Biochemist: A lone phenylalanine lies on a strand in this site, which also takes in loops and helical aspartates. The target is a Sphingomonas toxin, possibly just one domain of it, and the binder is a nanobody.

Target: MRQLTILPDARDDLRAIEHYSIQEFGVAVADEYMNRIERALDRLLDYPESGPLYPGIRPPVRYLSVGSHHLFYDFDGQRITVARILHQATVPDDWL

Starting nanobody: EVQLVESGGGLVQAGGSLRLSCVASGITRSLVIAAWYRQPPGNERDWVATILGERINYADSVKGRFTVSRDNAKNTLYLQMNSLEPEDTATYYCWDFTRNIWGQGTLVTVSS

The predicted pose of the binder on its target:
């Protein structure tokens, strides 16, 4: 059975996304957005190699796009490790 | 503003060792996805190693001689370089993927 680990920095990213979303759009919109992220994580358990390879790092790292964010993760055959969840404007455009 | 500062470079004889440090100035754990690169004189920047969370990948040319480690309490990434060869002569750079920032580099010179 596959396992999902969210590293501390990615957990901090989730908290920051939630806080920002509540401040800017209110609780209902923020909750829906956070649910979208959760559903994307659930899909990775079923399809861990579904994220495209981001070539801007070597070896290339997988990512999944959810709303305005990219979820950067690694899969070692058993464990999905989410390292960061970054706003798409943060990632260099030239490599996407 | 976050900055990366490499240190620990210098002149060393072939077969020797050096330990490089990359310190991230700031409050974040910005080195969760990070890499070491090197630029030999007159050449392009070459990949050395990448850390992604707990996984570390090395270029074939340095496997078994170089080791990356991280000290989260100090926001520091290390490169332990053993069995150095003249071909390892380069300016070594730390790169933070999250912010797409590079340090200024630290020069390593390996003499015969």

Structural biologist: Every structure and change in binding here is predicted, not measured. Numbering runs sequentially along each chain, with no antibody scheme, and all substitutions are in the nanobody.

Biochemist: The starting design has no reliable pose, so its CDR2 residue Leu52 has no assignable contacts. Does p.Leu52Phe make a better or a worse predicted binder?

Structural biologist: A far better one, and it becomes the best design so far. Phe52 rests against the target's Val61, Phe72, Tyr73, Asp74 and Ala83. A broad, flat ring probably covers this largely nonpolar patch as leucine cannot.

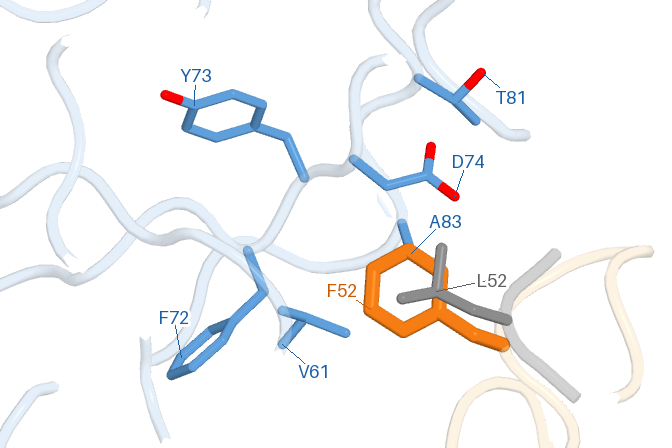
The p.Leu52Phe substitution near target Val61, Phe72 and Tyr73, with the old side chain gray, the new one orange and target residues blue. Here and below, any dashes link polar atoms that lie close in one sampled model; some don't hold up in repeat predictions, and the text doesn't count them.

Biochemist: In CDR3, Phe97 touches target Tyr54, Ile57, Phe72 and Pro92. Would dropping p.Phe97Val mean missing a better predicted binder?

Structural biologist: No, it is predicted to bind about the same, so Phe97 stays. Valine loses Phe72 and Pro92 but makes a backbone hydrogen bond to Tyr54. That and shifts elsewhere, including new hydrogen bonds from binder Arg29, may compensate.

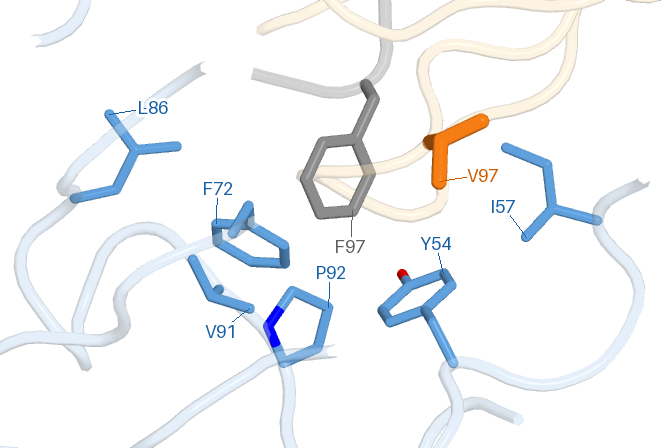
The p.Phe97Val substitution near target Tyr54, Ile57 and Phe72.

Biochemist: Val32 in CDR1 sits against target Asp9. Is the p.Val32Thr mutant expected to bind less well than the best design so far?

Structural biologist: No, it is expected to bind better, and we keep it. Thr32 hydrogen-bonds to Asp9 and touches the target's Ala83 and Arg84. It seems to preserve valine's shape while offering the carboxylate a hydroxyl.

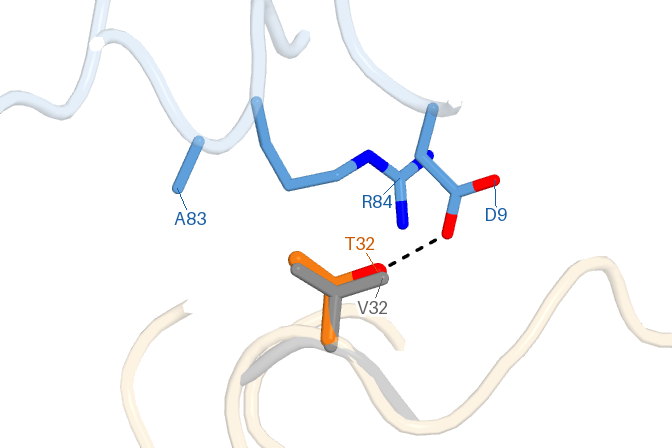
The p.Val32Thr substitution near target Asp9, Ala83 and Arg84.

Biochemist: Phe52 covers the patch around target Val61, Phe72 and Asp74. Following p.Phe52Lys, how does predicted binding compare?

Structural biologist: It is far worse, and no dependable pose remains. Lysine could in principle pair with Asp74, but a flexible, charged chain probably suits the nonpolar neighbors poorly.

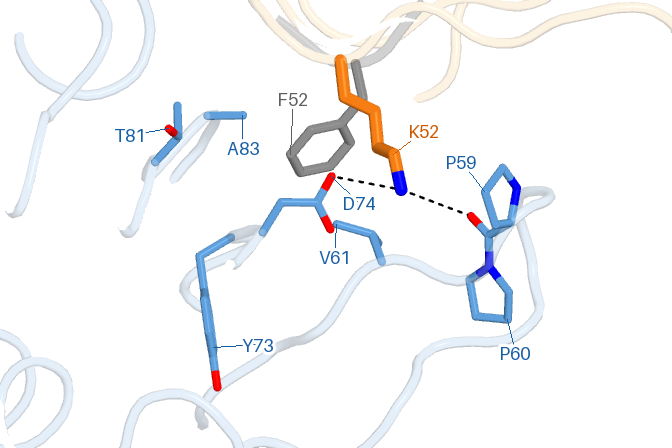
The p.Phe52Lys substitution near target Val61, Tyr73 and Asp74.

Biochemist: Thr32 bonds to target Asp9, Phe52 covers its patch, and binder Ala34 has no steady contact. Could p.Thr32Val, p.Ala34Val and p.Phe52Leu together boost predicted binding?

Structural biologist: No, it falls sharply, and the pose is again uncertain. Undoing both earlier gains is the likely cause; the effect of Val34 cannot be separated out.

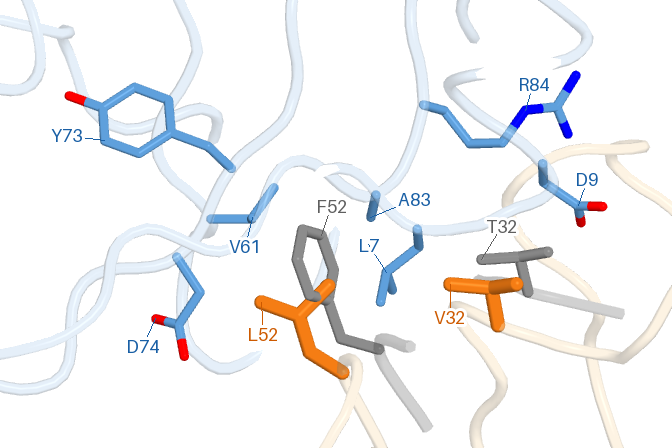
The p.Phe52Leu and p.Thr32Val substitutions near target Asp9, Val61 and Ala83.

Biochemist: Binder Arg29 forms salt bridges with target Asp12 and Asp13, though near the like-charged Arg84. Thr32 bonds to Asp9, and Trp95 in CDR3 touches target Ile57. Do p.Arg29Tyr, p.Thr32Ser and p.Trp95Met together help or hurt in the prediction?

Structural biologist: They hurt greatly. Ser32 keeps the hydrogen bond, but Tyr29 only leans on Asp9, and Met95 has no steady partner. Lost charge pairing and packing could both matter, so no single substitution takes the blame.

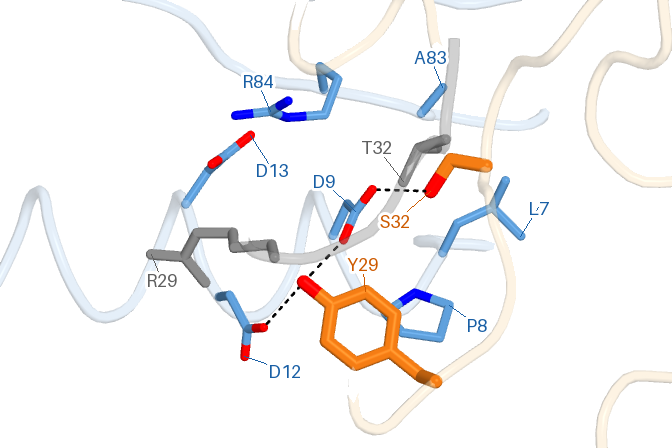
The p.Thr32Ser and p.Arg29Tyr substitutions near target Asp9, Asp12 and Asp13.

Biochemist: Phe97 now touches target Leu86 as well as Tyr54, Ile57, Phe72 and Pro92. If I set aside p.Phe97Met, do I lose a better predicted binder?

Structural biologist: No, predicted binding declines. Methionine loses Leu86 and Pro92. Yet valine also shed contacts without a penalty, albeit in an earlier design, so packing alone does not explain this.

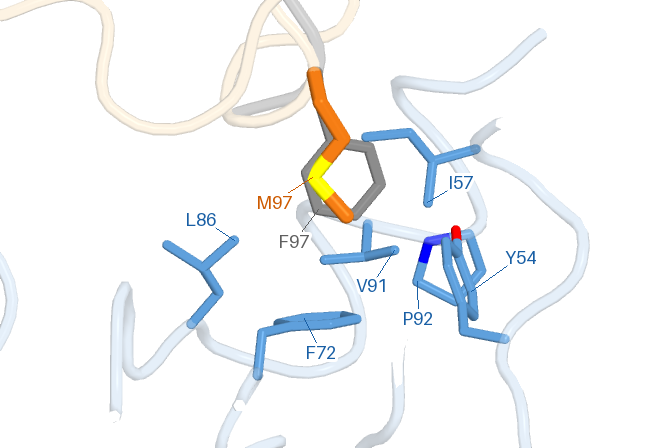
The p.Phe97Met substitution near target Tyr54, Leu86 and Pro92.

Biochemist: Binder Trp95 lies against target Ile57. Does p.Trp95His weaken modelled binding?

Structural biologist: Yes, by a wide margin. Histidine makes no lasting contact, and binder Phe97 loses target Leu86. The large indole may be needed to reach Ile57, which methionine also missed.

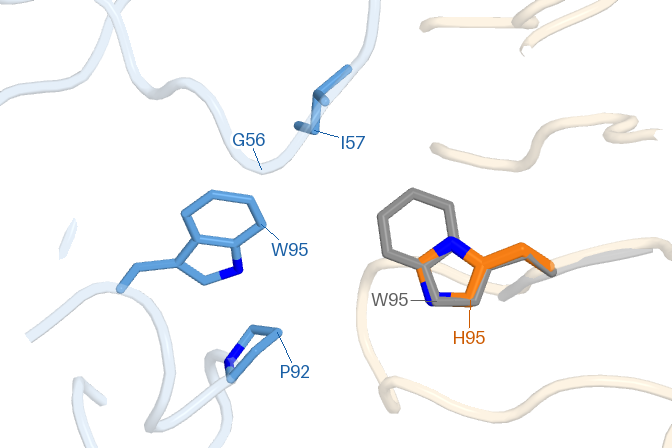
The p.Trp95His substitution near target Gly56, Ile57 and Pro92.

Biochemist: Arg55 in CDR2 packs against target Asp74 and forms a salt bridge with it. Where does p.Arg55Lys leave predicted binding?

Structural biologist: About level, so Arg55 stays. Lysine loses the packing but preserves the salt bridge, suggesting that either positive side chain serves.

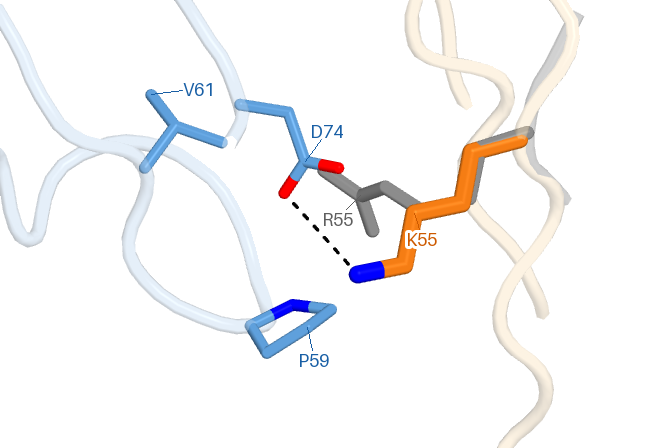
The p.Arg55Lys substitution near target Asp74.

Biochemist: Back to Phe52, on target Val61, Phe72, Tyr73, Asp74 and Ala83. Could p.Phe52Val raise the computed affinity?

Structural biologist: No, the computed affinity drops. Valine reaches only Val61, while binder Ile33 loses target Ile57 and Phe97 loses Leu86. New contacts nearby apparently cannot replace the ring's coverage.

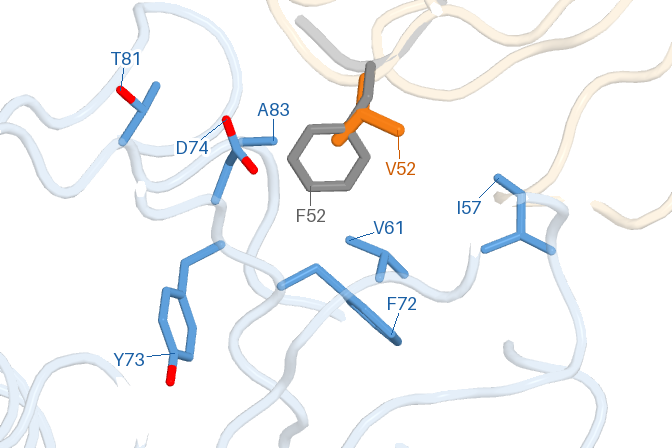
The p.Phe52Val substitution near target Val61, Phe72 and Ala83.

Biochemist: Asn100 in CDR3 touches target Pro92. Is p.Asn100Asp a better or a worse predicted binder?

Structural biologist: A worse one. Aspartate still touches Pro92, so the contacts give no explanation. A negative charge without a partner may be costly there.

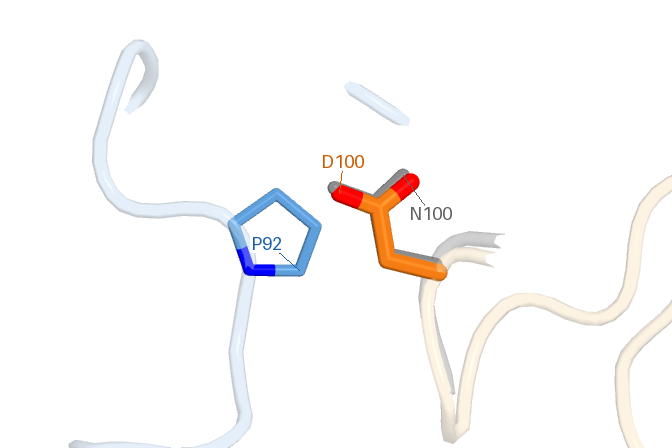
The p.Asn100Asp substitution near target Pro92.

Biochemist: Ile33 in CDR1 nestles against target Ile57, Ala83 and Arg84. Is p.Ile33Trp worth keeping on the panel?

Structural biologist: No, it is predicted to bind far worse. Tryptophan keeps Ile57 but trades the others for Val61 and Phe72. Its bulk seems to displace binder neighbors: Thr32 loses Ala83, Trp95 loses Ile57, and Phe97 loses Phe72.

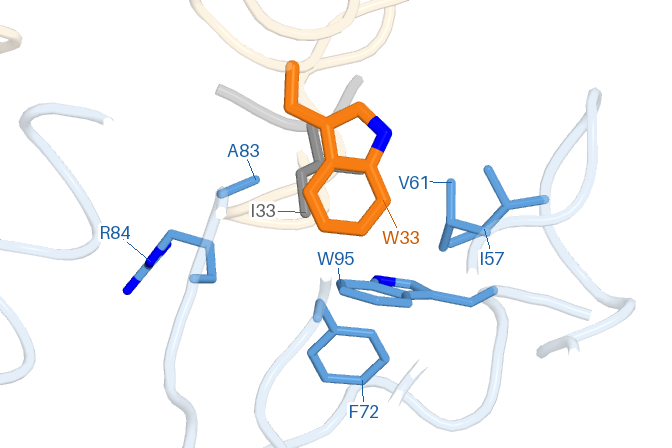
The p.Ile33Trp substitution near target Ile57, Val61 and Phe72.

Biochemist: Thr32 bonds to target Asp9 and touches Ala83 and Arg84. Is p.Thr32Asn expected to bind less well?

Structural biologist: Yes, the prediction is weaker. Asparagine touches Asp9 and Arg84, but the hydrogen bond and the Ala83 contact disappear. Polarity alone seems insufficient without threonine's geometry.

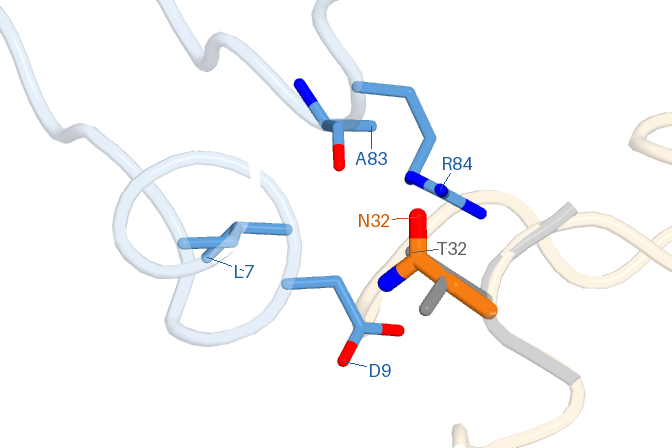
The p.Thr32Asn substitution near target Asp9, Ala83 and Arg84.

Biochemist: Phe52 spans the patch from target Val61 to Ala83. How does p.Phe52Ile compare with the best design so far?

Structural biologist: Its predicted binding is far worse. Isoleucine touches only Val61, so being hydrophobic is apparently not enough. The contacts do not show why it costs more than valine.

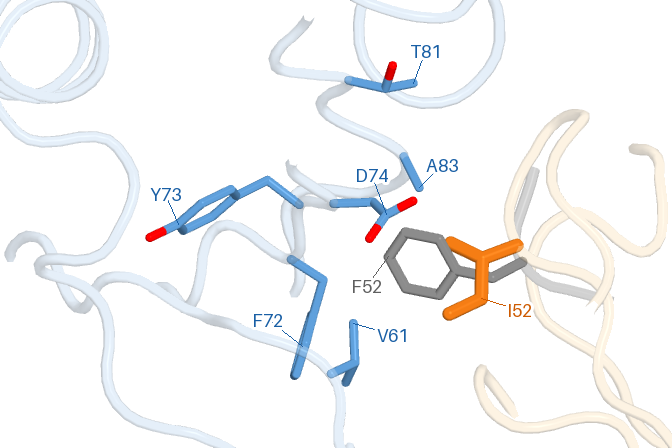
The p.Phe52Ile substitution near target Val61, Phe72 and Tyr73.

Biochemist: That same ring also touches the target's polar Asp74. Could p.Phe52Gln strengthen modelled binding?

Structural biologist: No, it weakens it greatly. Glutamine likewise reaches only Val61 and makes no hydrogen bond to Asp74. The missing aromatic face is again the likely reason.

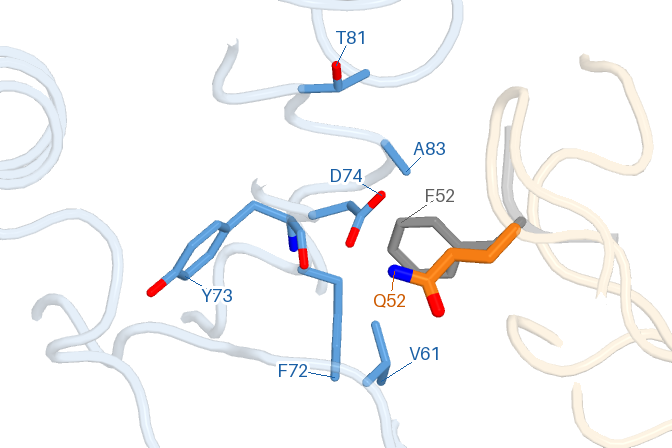
The p.Phe52Gln substitution near target Val61, Phe72 and Asp74.

Biochemist: Thr98 in CDR3 hydrogen-bonds to target Arg84 and packs against both it and Leu86. Is p.Thr98Ser better or worse in the prediction?

Structural biologist: Better, and it becomes the best design so far. Serine keeps the hydrogen bond and Leu86 but no longer packs against Arg84. Binder Ser30 gains a backbone hydrogen bond to target Asp9, while Ile33 loses Ile57. Removing the methyl may let the loops settle differently.

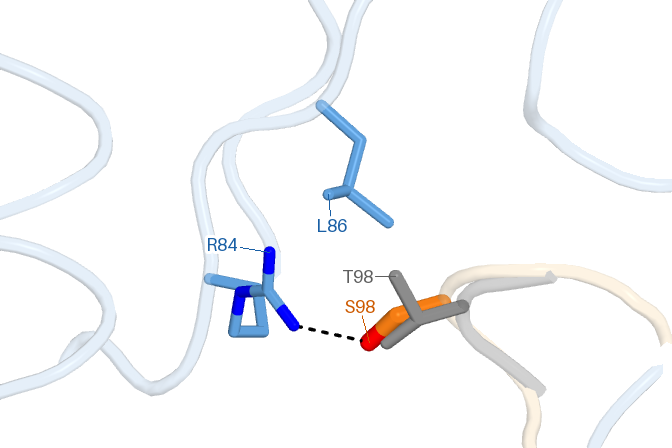
The p.Thr98Ser substitution near target Arg84 and Leu86.

Biochemist: In the binder, Ser30 of CDR1 has that bond to Asp9, Asn57 of CDR2 touches target Pro59, and Arg99 of CDR3 has no steady contact. Would skipping the mutant with p.Ser30Thr, p.Asn57Ser and p.Arg99Ser mean missing a better predicted binder?

Structural biologist: Yes, it is predicted to bind better, so keep all three. Thr30 adds a side-chain hydrogen bond to Asp9, Ser57 still touches Pro59, and Ser99 remains unengaged. Binder Ile33 regains Ile57, and Arg29 packs against Arg84. The extra bond may help, but no substitution can be credited alone.

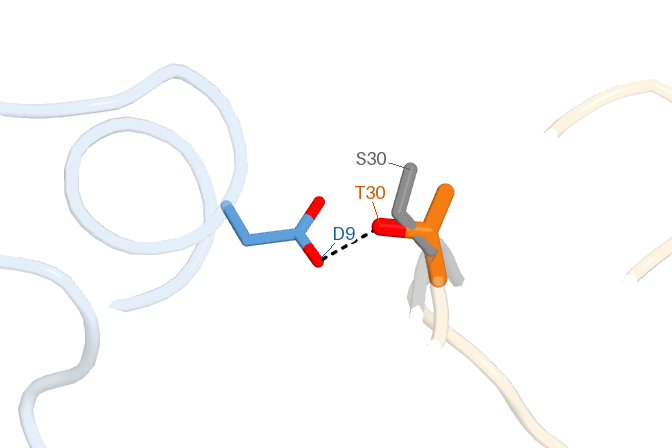
The p.Ser30Thr substitution near target Asp9.

Biochemist: Which design is the best overall?

Structural biologist: That one, carrying p.Ser30Thr, p.Val32Thr, p.Leu52Phe, p.Asn57Ser, p.Thr98Ser and p.Arg99Ser. It is predicted to bind far better than the start, with a confidently modelled interface.

Final nanobody: EVQLVESGGGLVQAGGSLRLSCVASGITRTLTIAAWYRQPPGNERDWVATIFGERISYADSVKGRFTVSRDNAKNTLYLQMNSLEPEDTATYYCWDFSSNIWGQGTLVTVSS

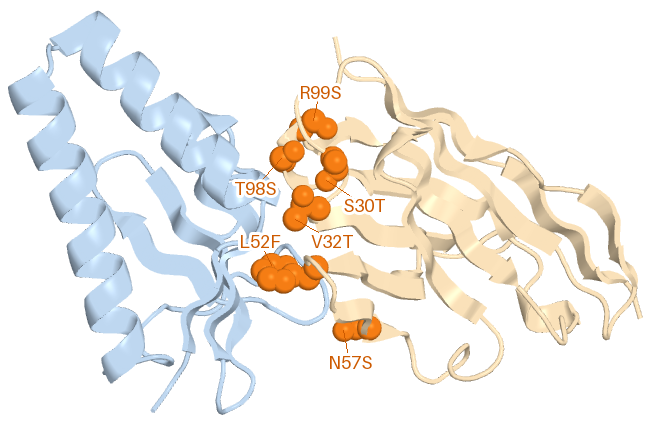
The whole final complex, with the target pale blue, the binder pale orange and side chains that differ from the start as orange spheres.

Biochemist: So what does this target want from a binder?

Structural biologist: The predictions favor phenylalanine at binder position 52, over the target's Val61 and Phe72, with compact Ile33 and large Trp95 against target Ile57. Phe97 extends that nonpolar surface, although valine seems tolerated. In the model, binder Trp47 and Thr50 also hydrogen-bond to the backbone of target Arg58.

Around this core, they favor small hydroxyl side chains: threonine at 32, and possibly 30, for target Asp9, and serine at 98 for Arg84. Positive residues face the other aspartates, with Arg29 beside Asp12 and Asp13, and arginine or lysine at 55 beside Asp74. They disfavor every nonaromatic residue tried at 52, tryptophan at 33, valine or asparagine at 32, histidine at 95, methionine at 97 and aspartate at 100.